The target is a bacterial RrF2 family transcriptional regulator.

Target sequence: MKFFTKSRYALRVMIELTRHHEQGNTPLRDIAASQNISLKYLEQIMAPLCRAGLVKGERGSQGGYRLALPPEHCTAGDILRAVEGNLAPVDCLAPDGIPCDFQKQCASVHFWSGLGACMERYADSVTLRDLAAERRSCARPAEEPASAE

Starting minibinder sequence: GGPDPDEDLSDRIARRASEAMLEVLEGLPPEQREMLRESKQEEYLAHGVESVEDVDRMFENEEEVRDHLRRYLSDEQIERVREKARRVVEAEQQ

Predicted starting complex, target first:
Amino acid sequence: MKFFTKSRYALRVMIELTRHHEQGNTPLRDIAASQNISLKYLEQIMAPLCRAGLVKGERGSQGGYRLALPPEHCTAGDILRAVEGNLAPVDCLAPDGIPCDFQKQCASVHFWSGLGACMERYADSVTLRDLAAERRSCARPAEEPASAE
Amino acid sequence: GGPDPDEDLSDRIARRASEAMLEVLEGLPPEQREMLRESKQEEYLAHGVESVEDVDRMFENEEEVRDHLRRYLSDEQIERVREKARRVVEAEQQ
Repeated sequence: MKFFTKSRYALRVMIELTRHHEQGNTPLRDIAASQNISLKYLEQIMAPLCRAGLVKGERGSQGGYRLALPPEHCTAGDILRAVEGNLAPVDCLAPDGIPCDFQKQCASVHFWSGLGACMERYADSVTLRDLAAERRSCARPAEEPASAE
Repeated sequence: GGPDPDEDLSDRIARRASEAMLEVLEGLPPEQREMLRESKQEEYLAHGVESVEDVDRMFENEEEVRDHLRRYLSDEQIERVREKARRVVEAEQQ
């Protein structure tokens, strides 16, 4: 299953940046702390997000990141493609995949193409603004200090 | 060969802990075993695991990590995976 670790953390990181969007750069260490991930791993996630034009980073001891686009113009699909390369459900539909032999498997390719289109439509229908507005649906213990207030 | 000189402590722990998990996964097809090994190596890296407390935090606080493993493993087997990761960390600190 291709979409779990890197994609999950990339979405969480982008949501965090959205919540601080109007406050300027967010230092990498603050993102790492709030998302409970290592700074080293966070740097590996940020590189492809920068290459895709979704975030901007500044270097140095005061370094940090901010969104490169308004949250309403960045989708979950944009983020997933940046860190995974593509959203294709099977290799033969990937941009660099080997096409199916149409003489043998037309019906199967139509199913996978349809599934891929559904996945892309959904991912591209969810903006970063939408994600940042939602409450977390996971049944997690009180990881944030909500009980401290 | 010898250790990869570019591999730091957290990289080495992630690799060795994910490899140690393979003994628990012997009942699974080889492709599923390697998929799980790679997935958990990335989770160890994501959490920067360098201590026993880091291992315990990852397994206790990240429900998605446990839920993913539960699709393939019993709770007893998951605890064996966790204990093997603890042993790798302890060995690396010697």

Every structure and every effect on binding described here comes from a computer model's assessment of the interface, not from an experiment.

## Candidate 1: E63P

Binder residue E63, in helix 4, makes no consistent contact with the target. E63P is predicted to leave the stability of the complex about the same. Proline does not engage the target either, which probably explains the indifference. The starting design remains the template, the best design so far and the one that receives the next mutation.

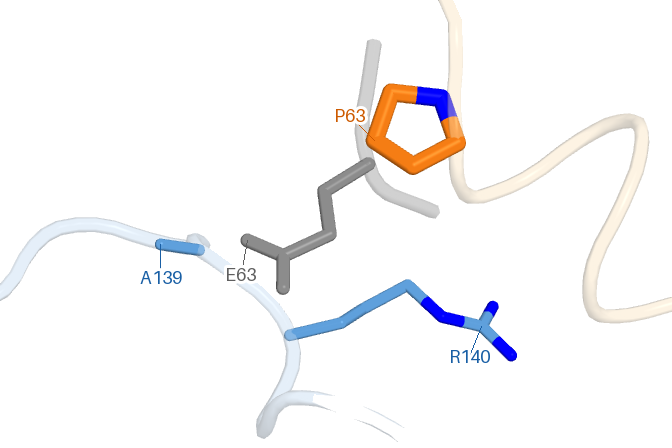
E63P with target A139 and R140, showing the old side chain in gray, the new one in orange and the target's residues in blue. Here and below, any dashes link polar atoms that lie close in one sampled model; the text goes by what most predictions agree on, which may be fewer bonds.

## Candidate 2: E42D

In binder helix 2, E42 rests against target T5, K6 and Y41 and hydrogen bonds to that tyrosine. Shortening it to aspartate is predicted to stabilize the complex. D42 keeps the hydrogen bond and the packing with T5 and Y41, though not with K6, while binder D11 gains packing against target K40. The shorter, less flexible side chain may hold the same acidic group at a more comfortable distance. E42D joins the template.

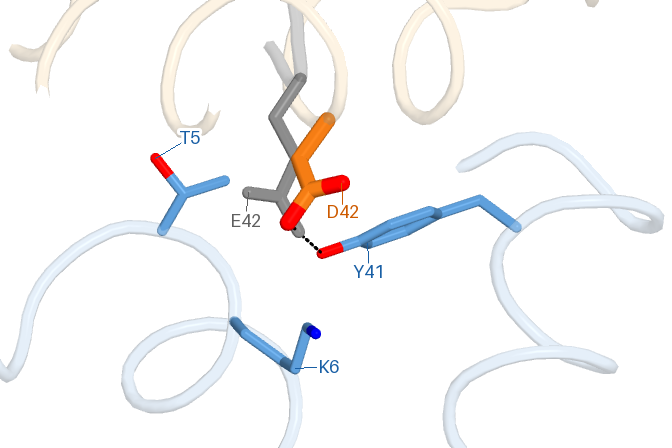
E42D with target T5, K6 and Y41.

## Candidate 3: A46S

Binder A46, in helix 2, nestles against target Y9 and Y41, and its backbone hydrogen bonds to that of target S38. With serine here, the design is expected to be a much weaker binder. No reliable binding pose emerges, so the new contacts are unknown. A hydroxyl may be costly to bury between aromatic rings, and the template keeps alanine.

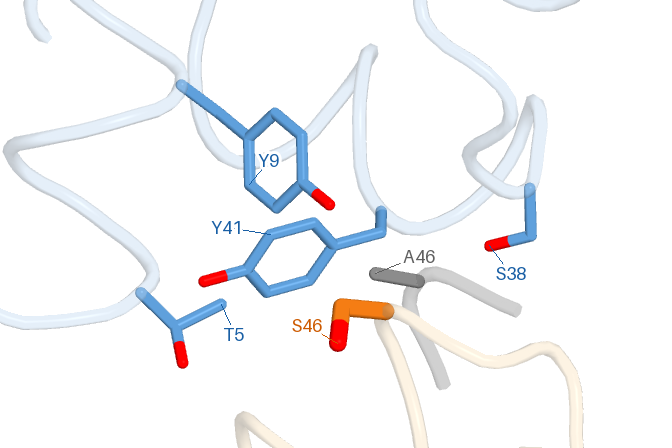
A46S with target T5, Y9, S38 and Y41.

## Candidate 4: L45Y

The neighboring binder residue, L45, lies against target K40 and Y41 and makes a backbone hydrogen bond to target S38. L45Y is predicted to destabilize the complex severely, and it is set aside. The model cannot place this candidate with confidence, but a bulky, rigid ring plausibly fits poorly where leucine sits.

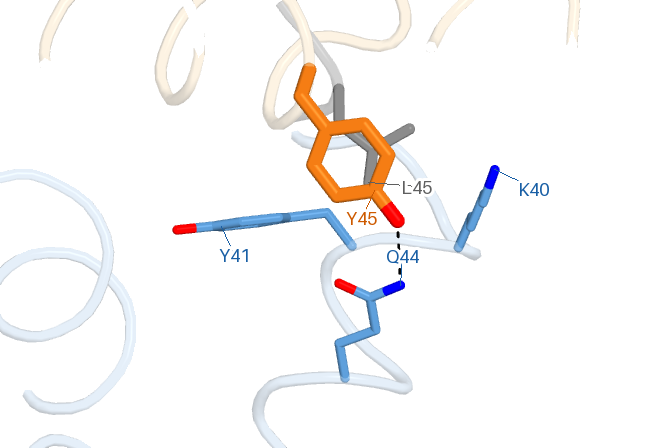
L45Y with target K40, Y41 and Q44.

## Candidate 5: D42V

The template's D42 touches target T5 and Y41 and hydrogen bonds to the latter. A much weaker binder is expected when valine replaces it, so aspartate stays. The bound arrangement is uncertain, although valine's branched hydrocarbon side chain cannot supply the hydrogen bond, a likely part of the penalty.

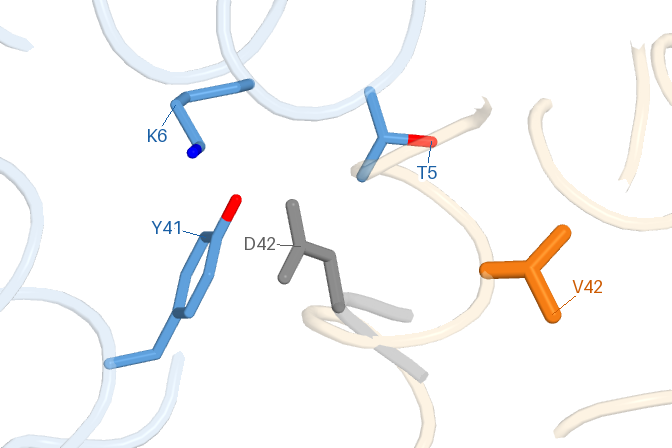
D42V, overlaid on the template's pose, with target T5, K6 and Y41.

## Candidate 6: L45E

This mutation puts an acid in place of binder L45, which leans on target K40 and Y41. The predicted result is a far less stable complex, with no dependable pose. Glutamate could in principle pair with the lysine, but together with L45Y, the result suggests a need for a medium-sized nonpolar side chain against the lysine's stem and the tyrosine's ring. Leucine is retained.

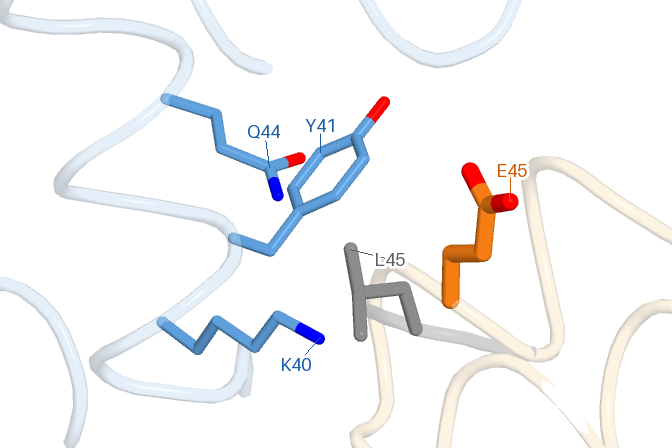
L45E with target K40, Y41 and Q44.

## Candidate 7: E62Y

Binder E62 sits in the loop before helix 4 and has no lasting contact with the target. E62Y is predicted to destabilize the complex greatly and is not kept. Without a trustworthy pose, the contacts offer no explanation, though the lost charge or added bulk could be responsible.

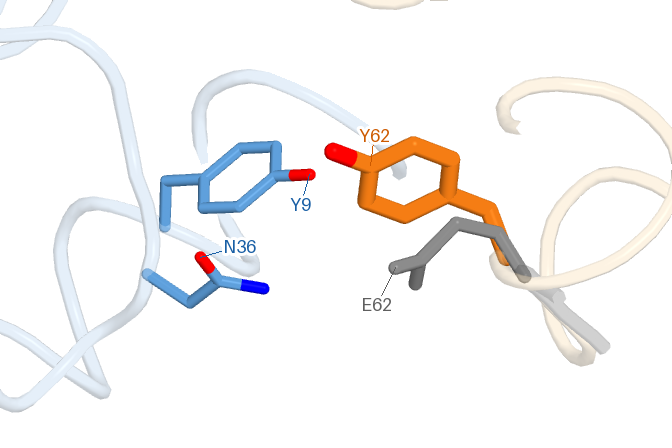
E62Y, overlaid on the template's pose, with target Y9 and N36.

## Candidate 8: E62D

Here the same binder glutamate, which lacks a steady partner on the target, becomes aspartate. This candidate is expected to be a stronger binder. D62 only grazes target R8 and Y9. A compact acid may suit the surroundings of the positive arginine better than a longer acid or a neutral ring does. E62D is carried forward alongside E42D.

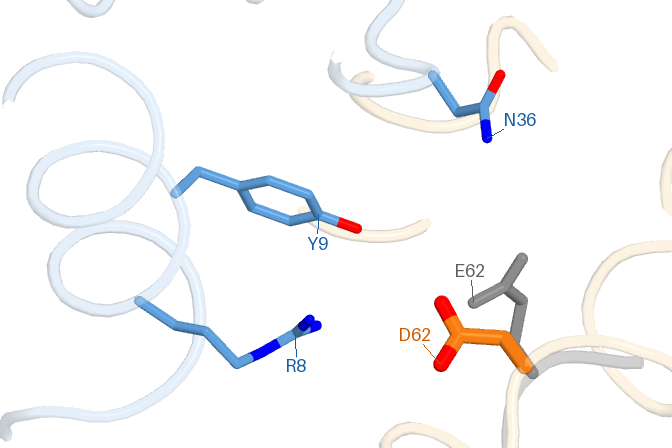
E62D with target R8, Y9 and N36.

## Candidate 9: H68Y

In binder helix 4, H68 sits against target F4. Changing it to tyrosine is predicted to make the complex much less stable. Y68 still meets F4 and also reaches target M1, but binder E43 loses its hydrogen bond to target Y9. The larger ring may gain its local contact by disturbing polar interactions elsewhere. Histidine stays in the template.

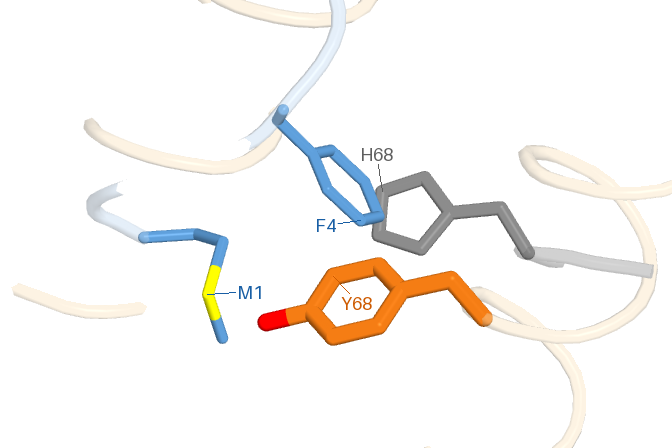
H68Y with target M1 and F4.

## Candidate 10: K40M

The binder's own K40, in helix 2, just brushes target F4. K40M is predicted to stabilize the complex. Methionine makes no persistent contact with the target, yet binder D62 now forms a salt bridge with target R8. The benefit therefore seems indirect: removing a positive charge may leave the binder's acids freer to engage this basic patch. The template takes on K40M.

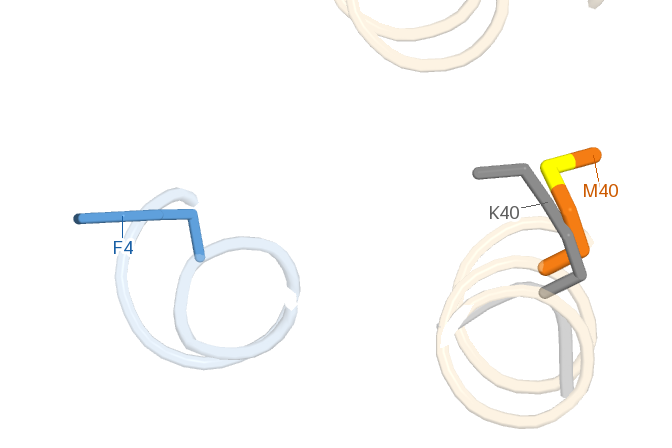
Binder mutation K40M with target F4.

## Candidate 11: D42M

In the current template, D42 has a salt bridge to target K6, as well as its packing with target T5 and Y41 and its hydrogen bond to Y41. D42M is expected to give a far weaker binder. Methionine lies against all three residues but makes neither polar interaction, and binder E43 loses its packing with target Y9. Nonpolar contact apparently cannot replace the carboxylate, so the template is unchanged.

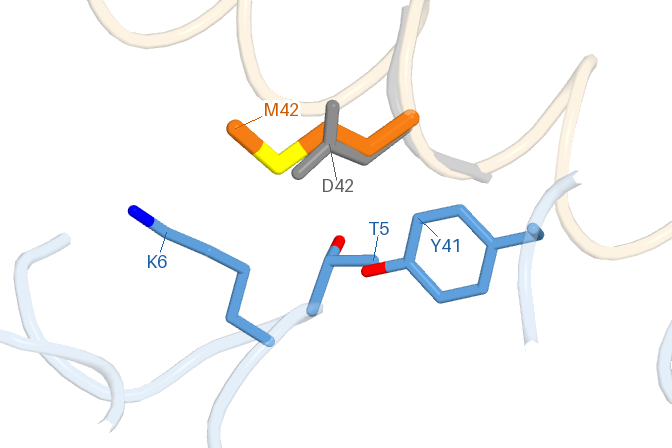
D42M with target T5, K6 and Y41.

## Candidate 12: D42F

An aromatic ring now replaces binder D42, the partner of target T5, K6 and Y41. A large destabilization is predicted, and the mutation is dropped. The binder shifts on the target, leaving F42 without a steady contact. Binder S39 loses a hydrogen bond to target T5, and binder E43 no longer rests on target Y9. Like valine and methionine, phenylalanine lacks the acid this site seems to need, and its size probably adds to the disruption.

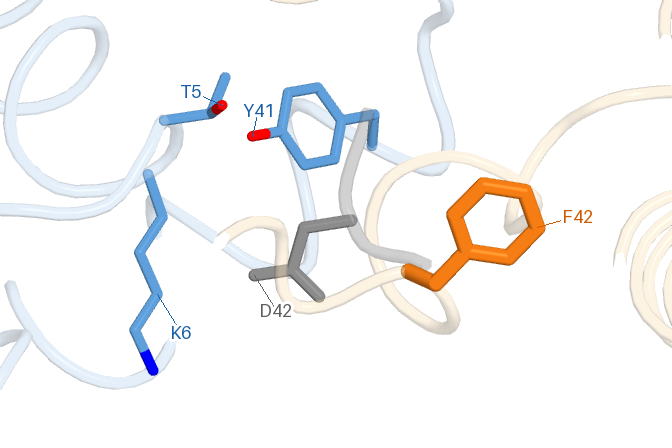
D42F with target T5, K6 and Y41.

## Candidate 13: D11Q

Binder D11, in helix 1, forms a salt bridge with target K40. With glutamine in its place, the design is expected to bind about as well as the template. Q11 lies against the lysine without pairing charges, and binder L45 picks up packing with that same lysine. These contacts may offset the missing salt bridge. With no clear gain, D11 stays.

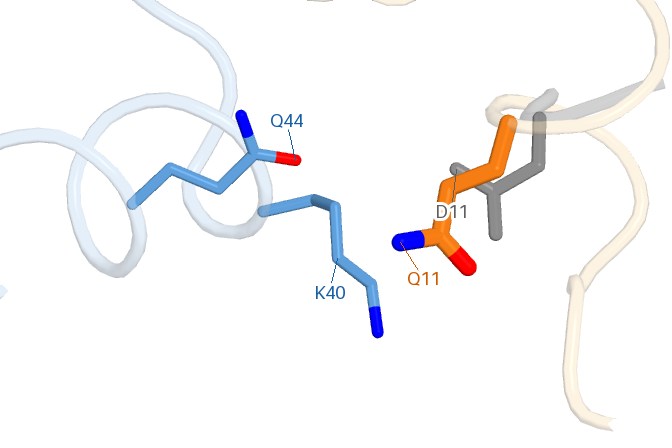
D11Q with target K40 and Q44.

## Candidate 14: A46S

A46S returns on a template that now carries K40M/E42D/E62D. Binder A46 still contacts target Y9 and Y41 and shares a backbone hydrogen bond with target S38. Serine is again predicted to destabilize the complex strongly, so alanine remains.

This time the contacts can be read, and S46 preserves those of alanine. Elsewhere, binder L45 gains packing with target K40, but binder E43 loses its packing with target Y9, and the salt bridge from binder D62 to target R8 breaks. Binder E31 also comes close to target D91, another negative charge. The hydroxyl may force a small adjustment that spreads across the interface.

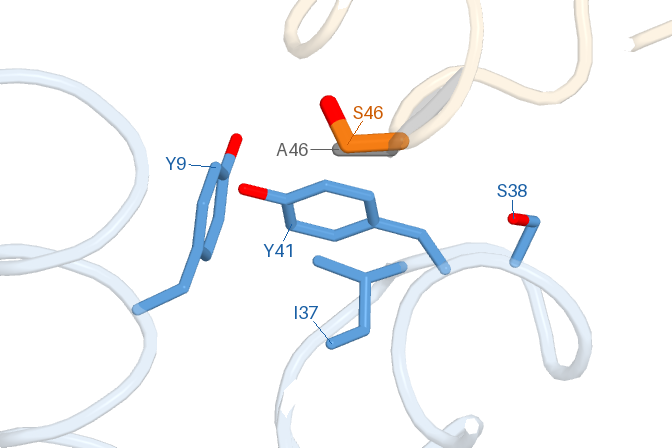
A46S with target Y9, I37, S38 and Y41.

## Candidate 15: V65L

Binder V65, in helix 4, makes only glancing contact with target R8. Leucine here is expected to produce a stronger binder. L65 lightly touches target F4 and R8, while binder E64 stops packing against R8. The longer side chain may fill space at the rim of the interface, though such faint contacts do not fully explain the gain. V65L enters the template.

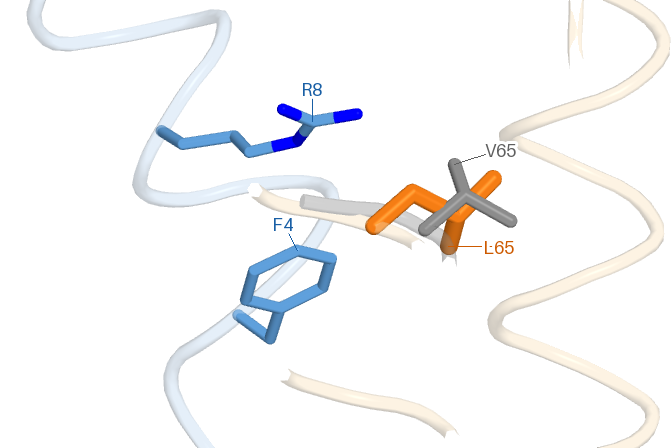
V65L with target F4 and R8.

## The resulting design

The best design of the series carries K40M/E42D/E62D/V65L. Its interface is modelled with confidence, and it is expected to be a much stronger binder than the starting design.

Final sequence: GGPDPDEDLSDRIARRASEAMLEVLEGLPPEQREMLRESMQDEYLAHGVESVEDVDRMFENDEELRDHLRRYLSDEQIERVREKARRVVEAEQQ

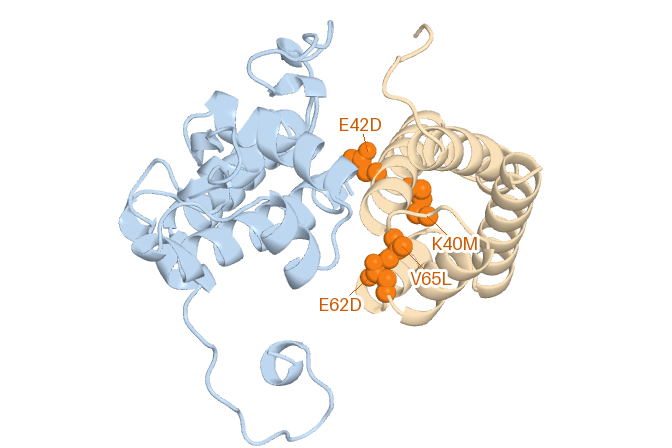
The whole final complex, with the target in pale blue, the binder in pale orange and the side chains that differ from the start as orange spheres.

## What the target wants from a binder

The predictions favor an interface centered on binder helix 2. Position 42 does best with a short acid that hydrogen bonds to target Y41. Beside it, binder E43 forms a salt bridge with target R8 and hydrogen bonds to target T5 and Y9, while binder S39 also bonds to T5. Leucine is preferred at binder position 45, against target Y41, and alanine at 46, against both target tyrosines. Each also holds target S38 through a backbone hydrogen bond.

Around this center, acids meet the target's positive charges: binder D8 and D11 pair with target K40, and binder D62 and E64 with target R8. Aspartate is favored at 62, whereas 11 tolerates glutamine. At the target's N-terminus, F4 is covered by binder E64 and H68, and M1 is held by binder M35 and Y72. Methionine at binder position 40 and leucine at 65 are favored despite little direct contact.

The predictions argue against hydrophobic replacements at binder position 42, tyrosine or glutamate at 45, serine at 46, and tyrosine at 62 or 68. At the center of this interface, they reward compact side chains that preserve the network of polar interactions.